The target is a nucleic acid-binding protein from Streptomyces. Its binding site is a helical surface where arginines surround a patch of small nonpolar and hydroxyl-bearing side chains. The binder is an 88-residue miniprotein that meets this surface mainly with its third and fourth helices.

Target sequence: MATTYDFPSDLLAGQEELHQVRAELSALLKRLPWSVEPLDGFSDDTGWRKVERPASPGWSADEQAEVEKLRRRERELAVFVSTHRYWSQITGPDRVTARSELKHAHETPPQEEA

Starting binder: SNERRLRRAEERLDEAIKEYRNDPEARKNLKDLKKEAERVRKGRHERLIDIIANMLEDFLGRLASYKSPAEMIKTQLELVRLVIKKVQ

A model of the two together, with the target as the first chain:
Amino acid sequence: MATTYDFPSDLLAGQEELHQVRAELSALLKRLPWSVEPLDGFSDDTGWRKVERPASPGWSADEQAEVEKLRRRERELAVFVSTHRYWSQITGPDRVTARSELKHAHETPPQEEA
Amino acid sequence: SNERRLRRAEERLDEAIKEYRNDPEARKNLKDLKKEAERVRKGRHERLIDIIANMLEDFLGRLASYKSPAEMIKTQLELVRLVIKKVQ
């Protein structure tokens, strides 16, 4: 079973770290209030879309700094991956497919095996 | 085409803007993000359009899946602006 694309090792490593940073951000954001700024809670029961949110105390300075550190790393990695020279070597529909394959390379192991 | 992909992402951003009526900062950042996407599409820079379309498709998938706070939206806007600066 041949792989479709032979990604450079730095691109693979960058994508892997990007996924790790995003996983850390997601876990942190799930523990934090839903908004950075303090906001009153609300319930919008107009009938079409029921939206309910508890009051949010916002985030502390320490929480904001922790998120900012991860955001900064996420931005660095996302730029590196998105603008990598490898993409210039692929054209047309192959590039769209290749970007998708790289993005999912870390997820559930492929069902196909060699 | 990549231009069609980006136009579809702009339409999905319009839908997201409606979802955030109770968070003015998130709405503004989504509107600014759409504005950046429109500027990129109209500029016809093919490499940049491909990159931004890919970034927005990924962002919109994450936004829909994780009920993320408005901070994710702000981060994406900053990211898009950095990529535009780097590629242009």

Every structure and binding outcome here is a prediction, and nothing has been measured. Each variant is built on and compared with the template, meaning the best design so far, and all swaps are in the binder.

Problem: What does R21A/M55L, in a loop and helix 3, do to the starting design?

Solution: The pair is predicted to strengthen binding and becomes the template. Position 21 has no stable target contact either way, while Leu55 rests against the target's Ser82 as methionine did. The less flexible leucine may fit more economically, but neither swap is tested alone.

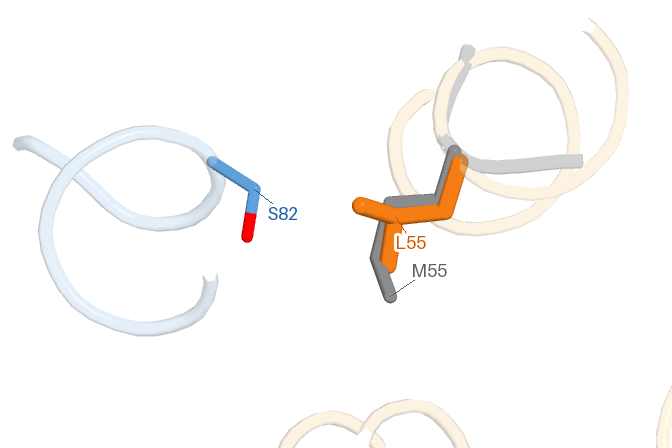
M55L beside target Ser82, with the old side chain in gray, the new one in orange and the target in blue. Dashes in these pictures mark polar contacts in a single prediction; the discussion ignores those that don't recur across predictions.

Problem: How does D50A/Y66L, in helix 3 and a loop, fare?

Solution: It is expected to hurt badly, so the template stays. Binder Asp50 forms salt bridges with the target's Arg95 and Arg99, while binder Tyr66 only grazes target Arg22. The variant cannot be placed on the target with confidence. Losing the aspartate's charge is a plausible cause, though the loop swap may contribute.

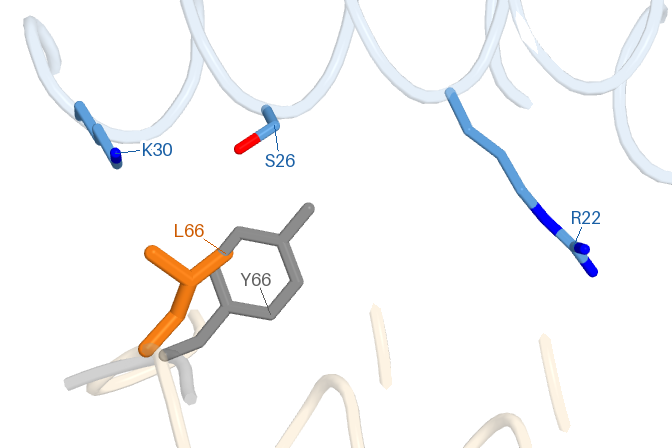
Y66L with target Arg22, Ser26 and Lys30.

Problem: Does E19V in helix 1 make a difference?

Solution: Predicted binding is about the same, and the swap is not kept. Glu19 only brushes the target's Arg49 and valine makes no lasting contact, so there seems little to lose.

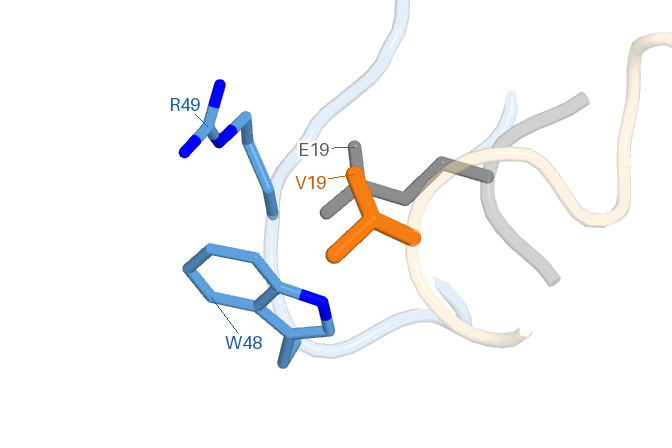
E19V with target Trp48 and Arg49.

Problem: What about a larger side chain there, E19F?

Solution: Again, no real change is expected. Phe19 lies against target Arg49, and binder Thr75 picks up contact with target Arg75. The extra contacts bring no evident benefit, and Glu19 stays.

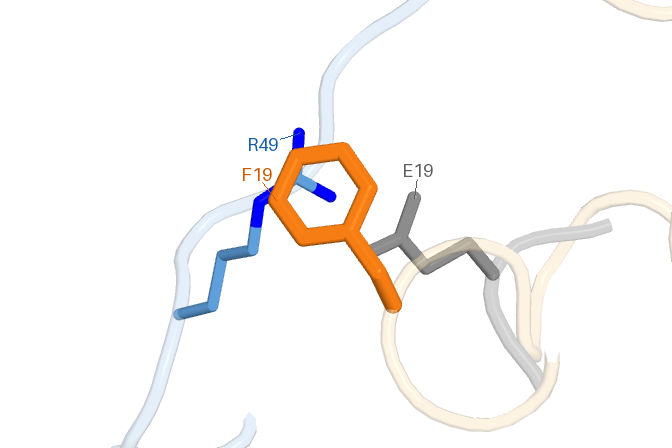
E19F beside target Arg49.

Problem: What happens with I51Y/S68Y, which puts tyrosines in helix 3 and the following loop?

Solution: This variant is predicted to weaken binding and is dropped. Where Ser68 only skims target Trp34, Tyr68 packs against the target's Leu29, Lys30 and Trp34 and hydrogen bonds to its Leu32 backbone. Tyr51 keeps isoleucine's contact with target Thr83 but trades Ser82 for Arg99, and binder Arg47 loses its hydrogen bond to the Thr83 backbone. The bulky ring at 51 may disturb helix 3 by more than the loop can repay.

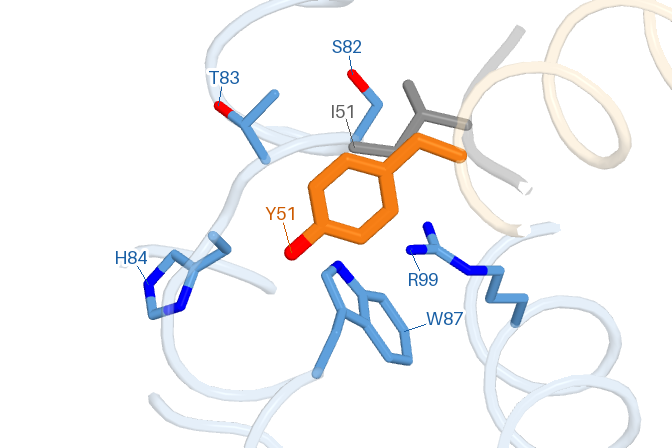
I51Y among target Ser82, Thr83, His84, Trp87 and Arg99.

Problem: What follows from removing a charge in helix 4 with E71N?

Solution: Modelled binding holds level, and the template is unchanged. Binder Glu71 touches target Trp59 and forms a salt bridge with target Arg71. Asparagine gives up both and simply leans on that arginine, which suggests the bridge is worth little overall.

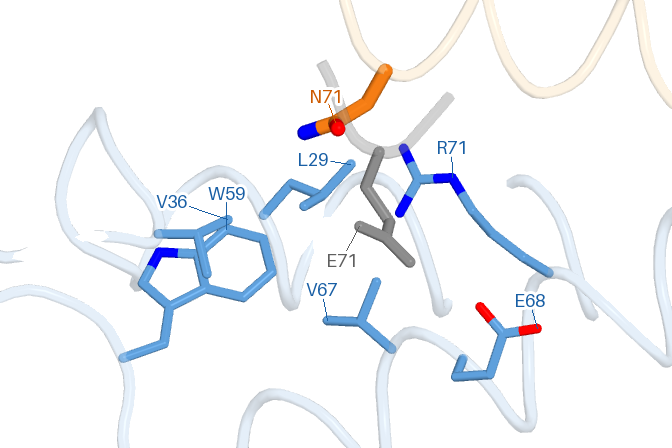
E71N with target Leu29, Trp59, Arg71 and their neighbors.

Problem: How does S68I/K86H, in the loop and late in helix 4, compare?

Solution: The combination is expected to hurt and is set aside. Ile68 loses serine's faint contact with target Trp34, and His86 reaches target Thr83 but not Val79, where lysine covers both. Binder Met72 gains contact with target Leu29, while binder Glu71 loses its salt bridge. The cost cannot be assigned to either swap.

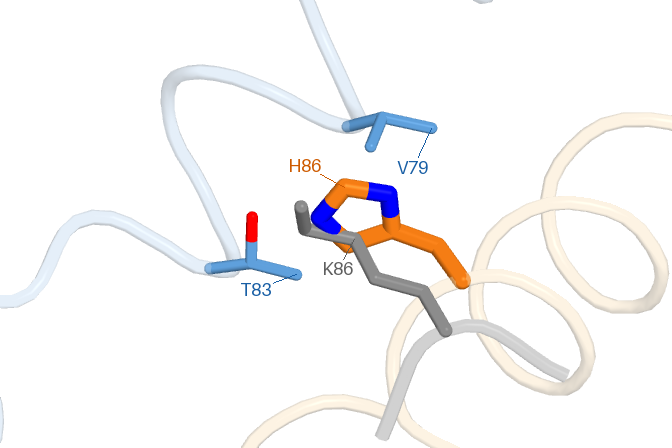
K86H beside target Val79 and Thr83.

Problem: What does the nonpolar swap E71L do in helix 4?

Solution: It is predicted to strengthen binding greatly, and Leu71 joins the template. Leucine packs against the target's Trp59 and Arg71, and binder Thr75 gains contact with target Arg75. Since asparagine also removes the charge but brings no gain, the likely benefit is nonpolar surface, which suits an aromatic ring and the hydrocarbon stem of an arginine.

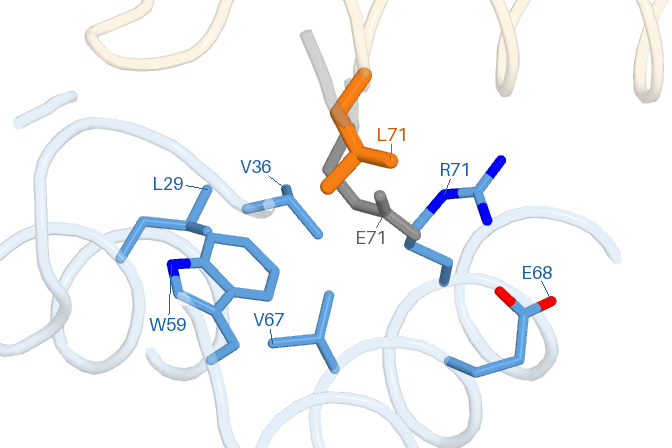
E71L with target Leu29, Trp59, Arg71 and their neighbors.

Problem: What if R62V/K86L makes two more positions nonpolar, in helices 3 and 4?

Solution: Binding is predicted to weaken sharply, so neither swap is kept. Binder Arg62 sits near target Arg22 despite their like charges, whereas Val62 has no steady partner. Leu86 only grazes target Val79, giving up lysine's packing there and on Thr83. Binder Asp58 also loses its bridge to target Arg22, and binder Thr75 and Leu82 come away from target Arg75. The shorter side chains may loosen the seating of both helices.

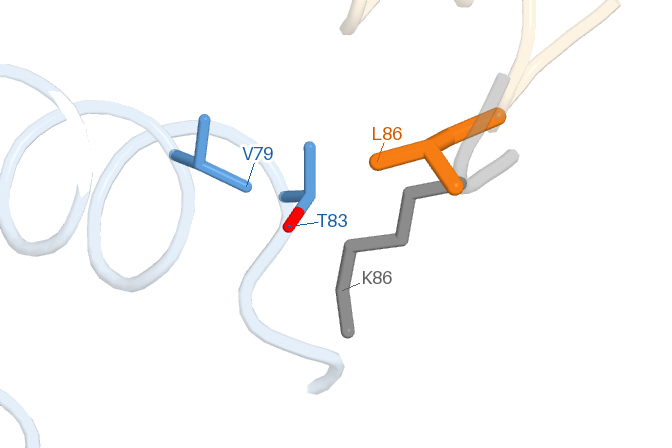
K86L beside target Val79 and Thr83.

Problem: Does moving a side-chain branch with L79I matter in helix 4?

Solution: The swap is expected to help and is carried forward. Leucine contacts the target's Ala78 and Val79, while isoleucine contacts its Arg75 and Ala78. Binder Lys86 gains a hydrogen bond to target Thr83 as it leaves Val79, and binder Thr75 loses its packing on target Arg75. With size unchanged, the gain probably comes from shape.

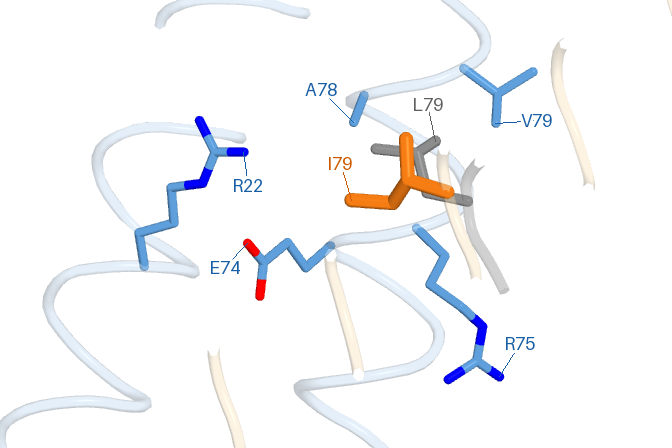
L79I with target Arg75, Ala78, Val79 and nearby residues.

Problem: What comes of trimming a helix 4 side chain with L82A?

Solution: The predicted effect is negligible, and Leu82 stays. Leucine lies across the target's Arg75 and Val79, while alanine scarcely reaches Val79. The contacts do not explain why that loss is tolerated.

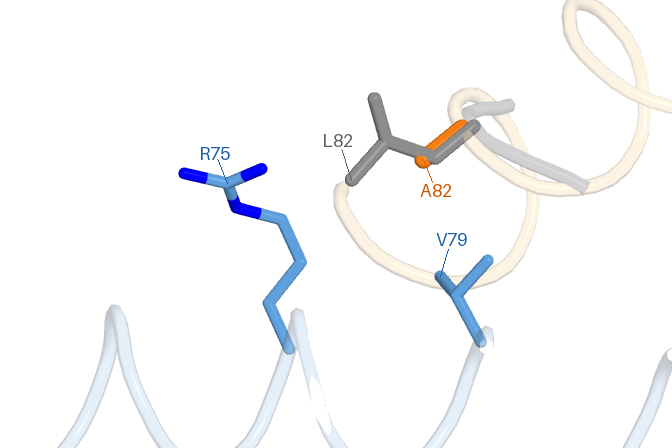
L82A beside target Arg75 and Val79.

Problem: How does R62K in helix 3 turn out?

Solution: It is expected neither to help nor to hurt, so the template keeps arginine. Lysine remains near the positive charge of target Arg22 but no longer packs against it, and binder Met72 gains contact with target Leu25. Either long, basic side chain appears acceptable.

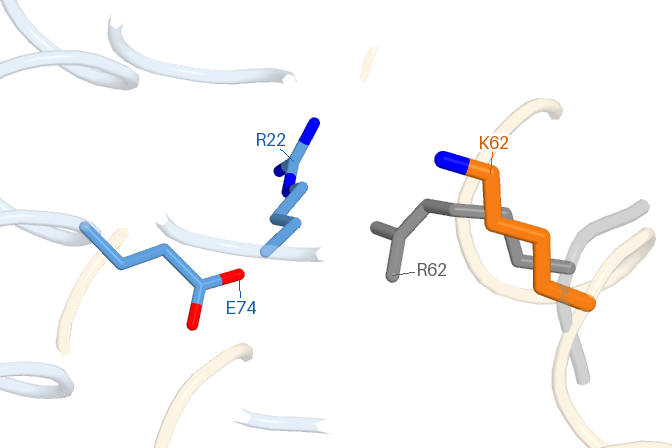
R62K with target Arg22 and Glu74.

Problem: What is the effect of D58A, which takes an acid off helix 3?

Solution: Computed binding hardly moves, and the swap is left out. Asp58 forms salt bridges with the target's Arg22 and Lys103, while alanine keeps only the packing on Lys103. These bridges may barely repay the cost of taking their charges out of water.

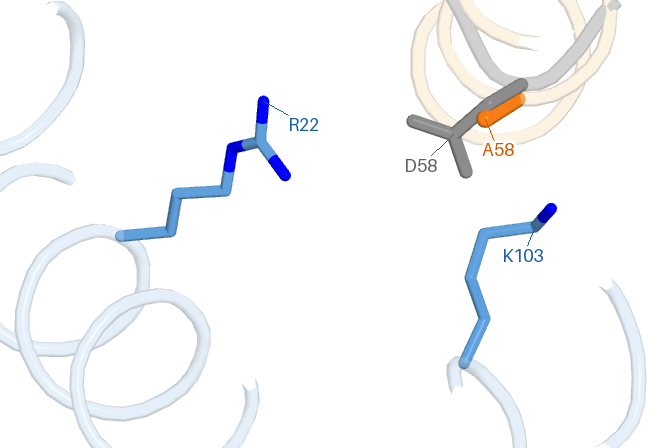
D58A with target Arg22 and Lys103.

Problem: And shortening an acid in helix 4 with E78D?

Solution: The prediction is a tie, so Glu78 remains. Glutamate bridges to the target's Arg71 and Arg75, while aspartate bridges only to Arg71 but still packs on Arg75. Binder Lys74 is also no longer close to target Arg71, and less repulsion could offset the lost bridge.

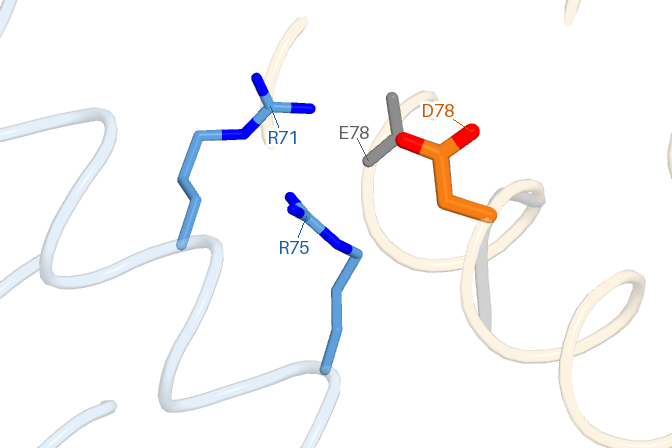
E78D with target Arg71 and Arg75.

Problem: What does lengthening an acid in helix 3 with D58E do?

Solution: Predicted binding is essentially unchanged, and Asp58 is retained. Glutamate keeps the bridge to target Arg22 and the packing on target Lys103, but loses the Lys103 bridge. Binder Asn54 now hydrogen bonds to that lysine. Together with the alanine variant, this points to a permissive position.

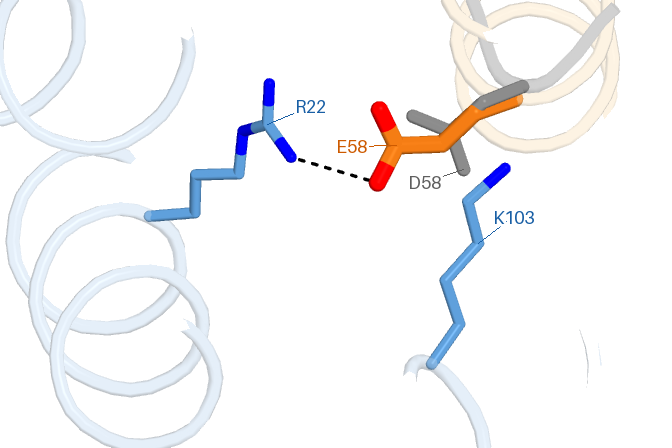
D58E with target Arg22 and Lys103.

Problem: How does K86N in helix 4 fare?

Solution: It is expected to make little difference and is not adopted. Asparagine loses lysine's hydrogen bond and packing with target Thr83 and only skims Val79. This hints that the partner swaps mattered in the earlier position 86 variants, although their templates and replacement residues differ.

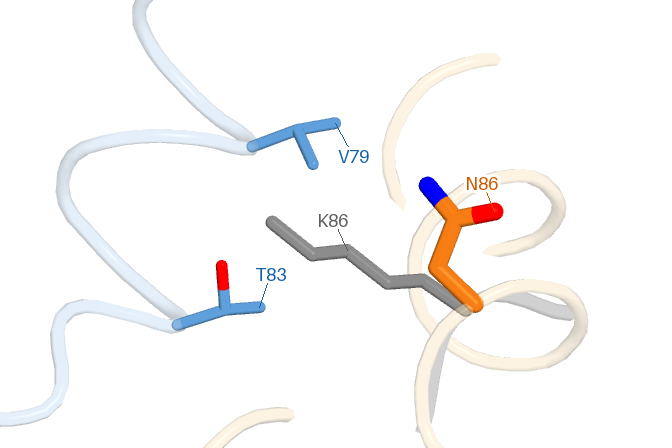
K86N beside target Val79 and Thr83.

The best design carries R21A/M55L/E71L/L79I. It has a confidently modelled interface and is predicted to bind far more strongly than the start.

Final binder: SNERRLRRAEERLDEAIKEYANDPEARKNLKDLKKEAERVRKGRHERLIDIIANLLEDFLGRLASYKSPALMIKTQLEIVRLVIKKVQ

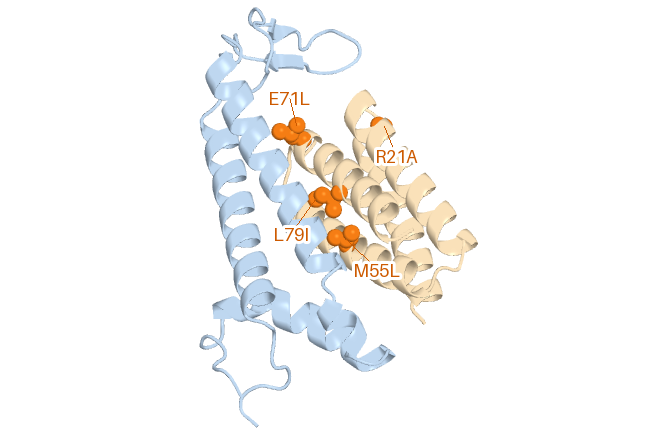
The final complex, with the target in pale blue, the binder in pale orange and the side chains that differ from the start as orange spheres.

For this target, the predictions most clearly favor well-shaped nonpolar side chains on binder helix 4. Leucine suits position 71, where it ends up against the target's Leu29 and Arg71, and isoleucine suits position 79, against the target's Arg75 and Ala78. On helix 3, they favor keeping Asp50 opposite the target's Arg95 and Arg99, with aliphatic Ile51 and Leu55 over its Ser82, though that evidence comes from paired swaps.

Binder positions 19, 58, 78, 82 and 86 tolerate the single swaps tried, and position 62 accepts arginine or lysine. The changes to avoid are those in the losing pairs: removing the acid at 50 along with the ring at 66, putting tyrosines at 51 and 68, combining isoleucine at 68 with histidine at 86, and making both 62 and 86 shorter and nonpolar.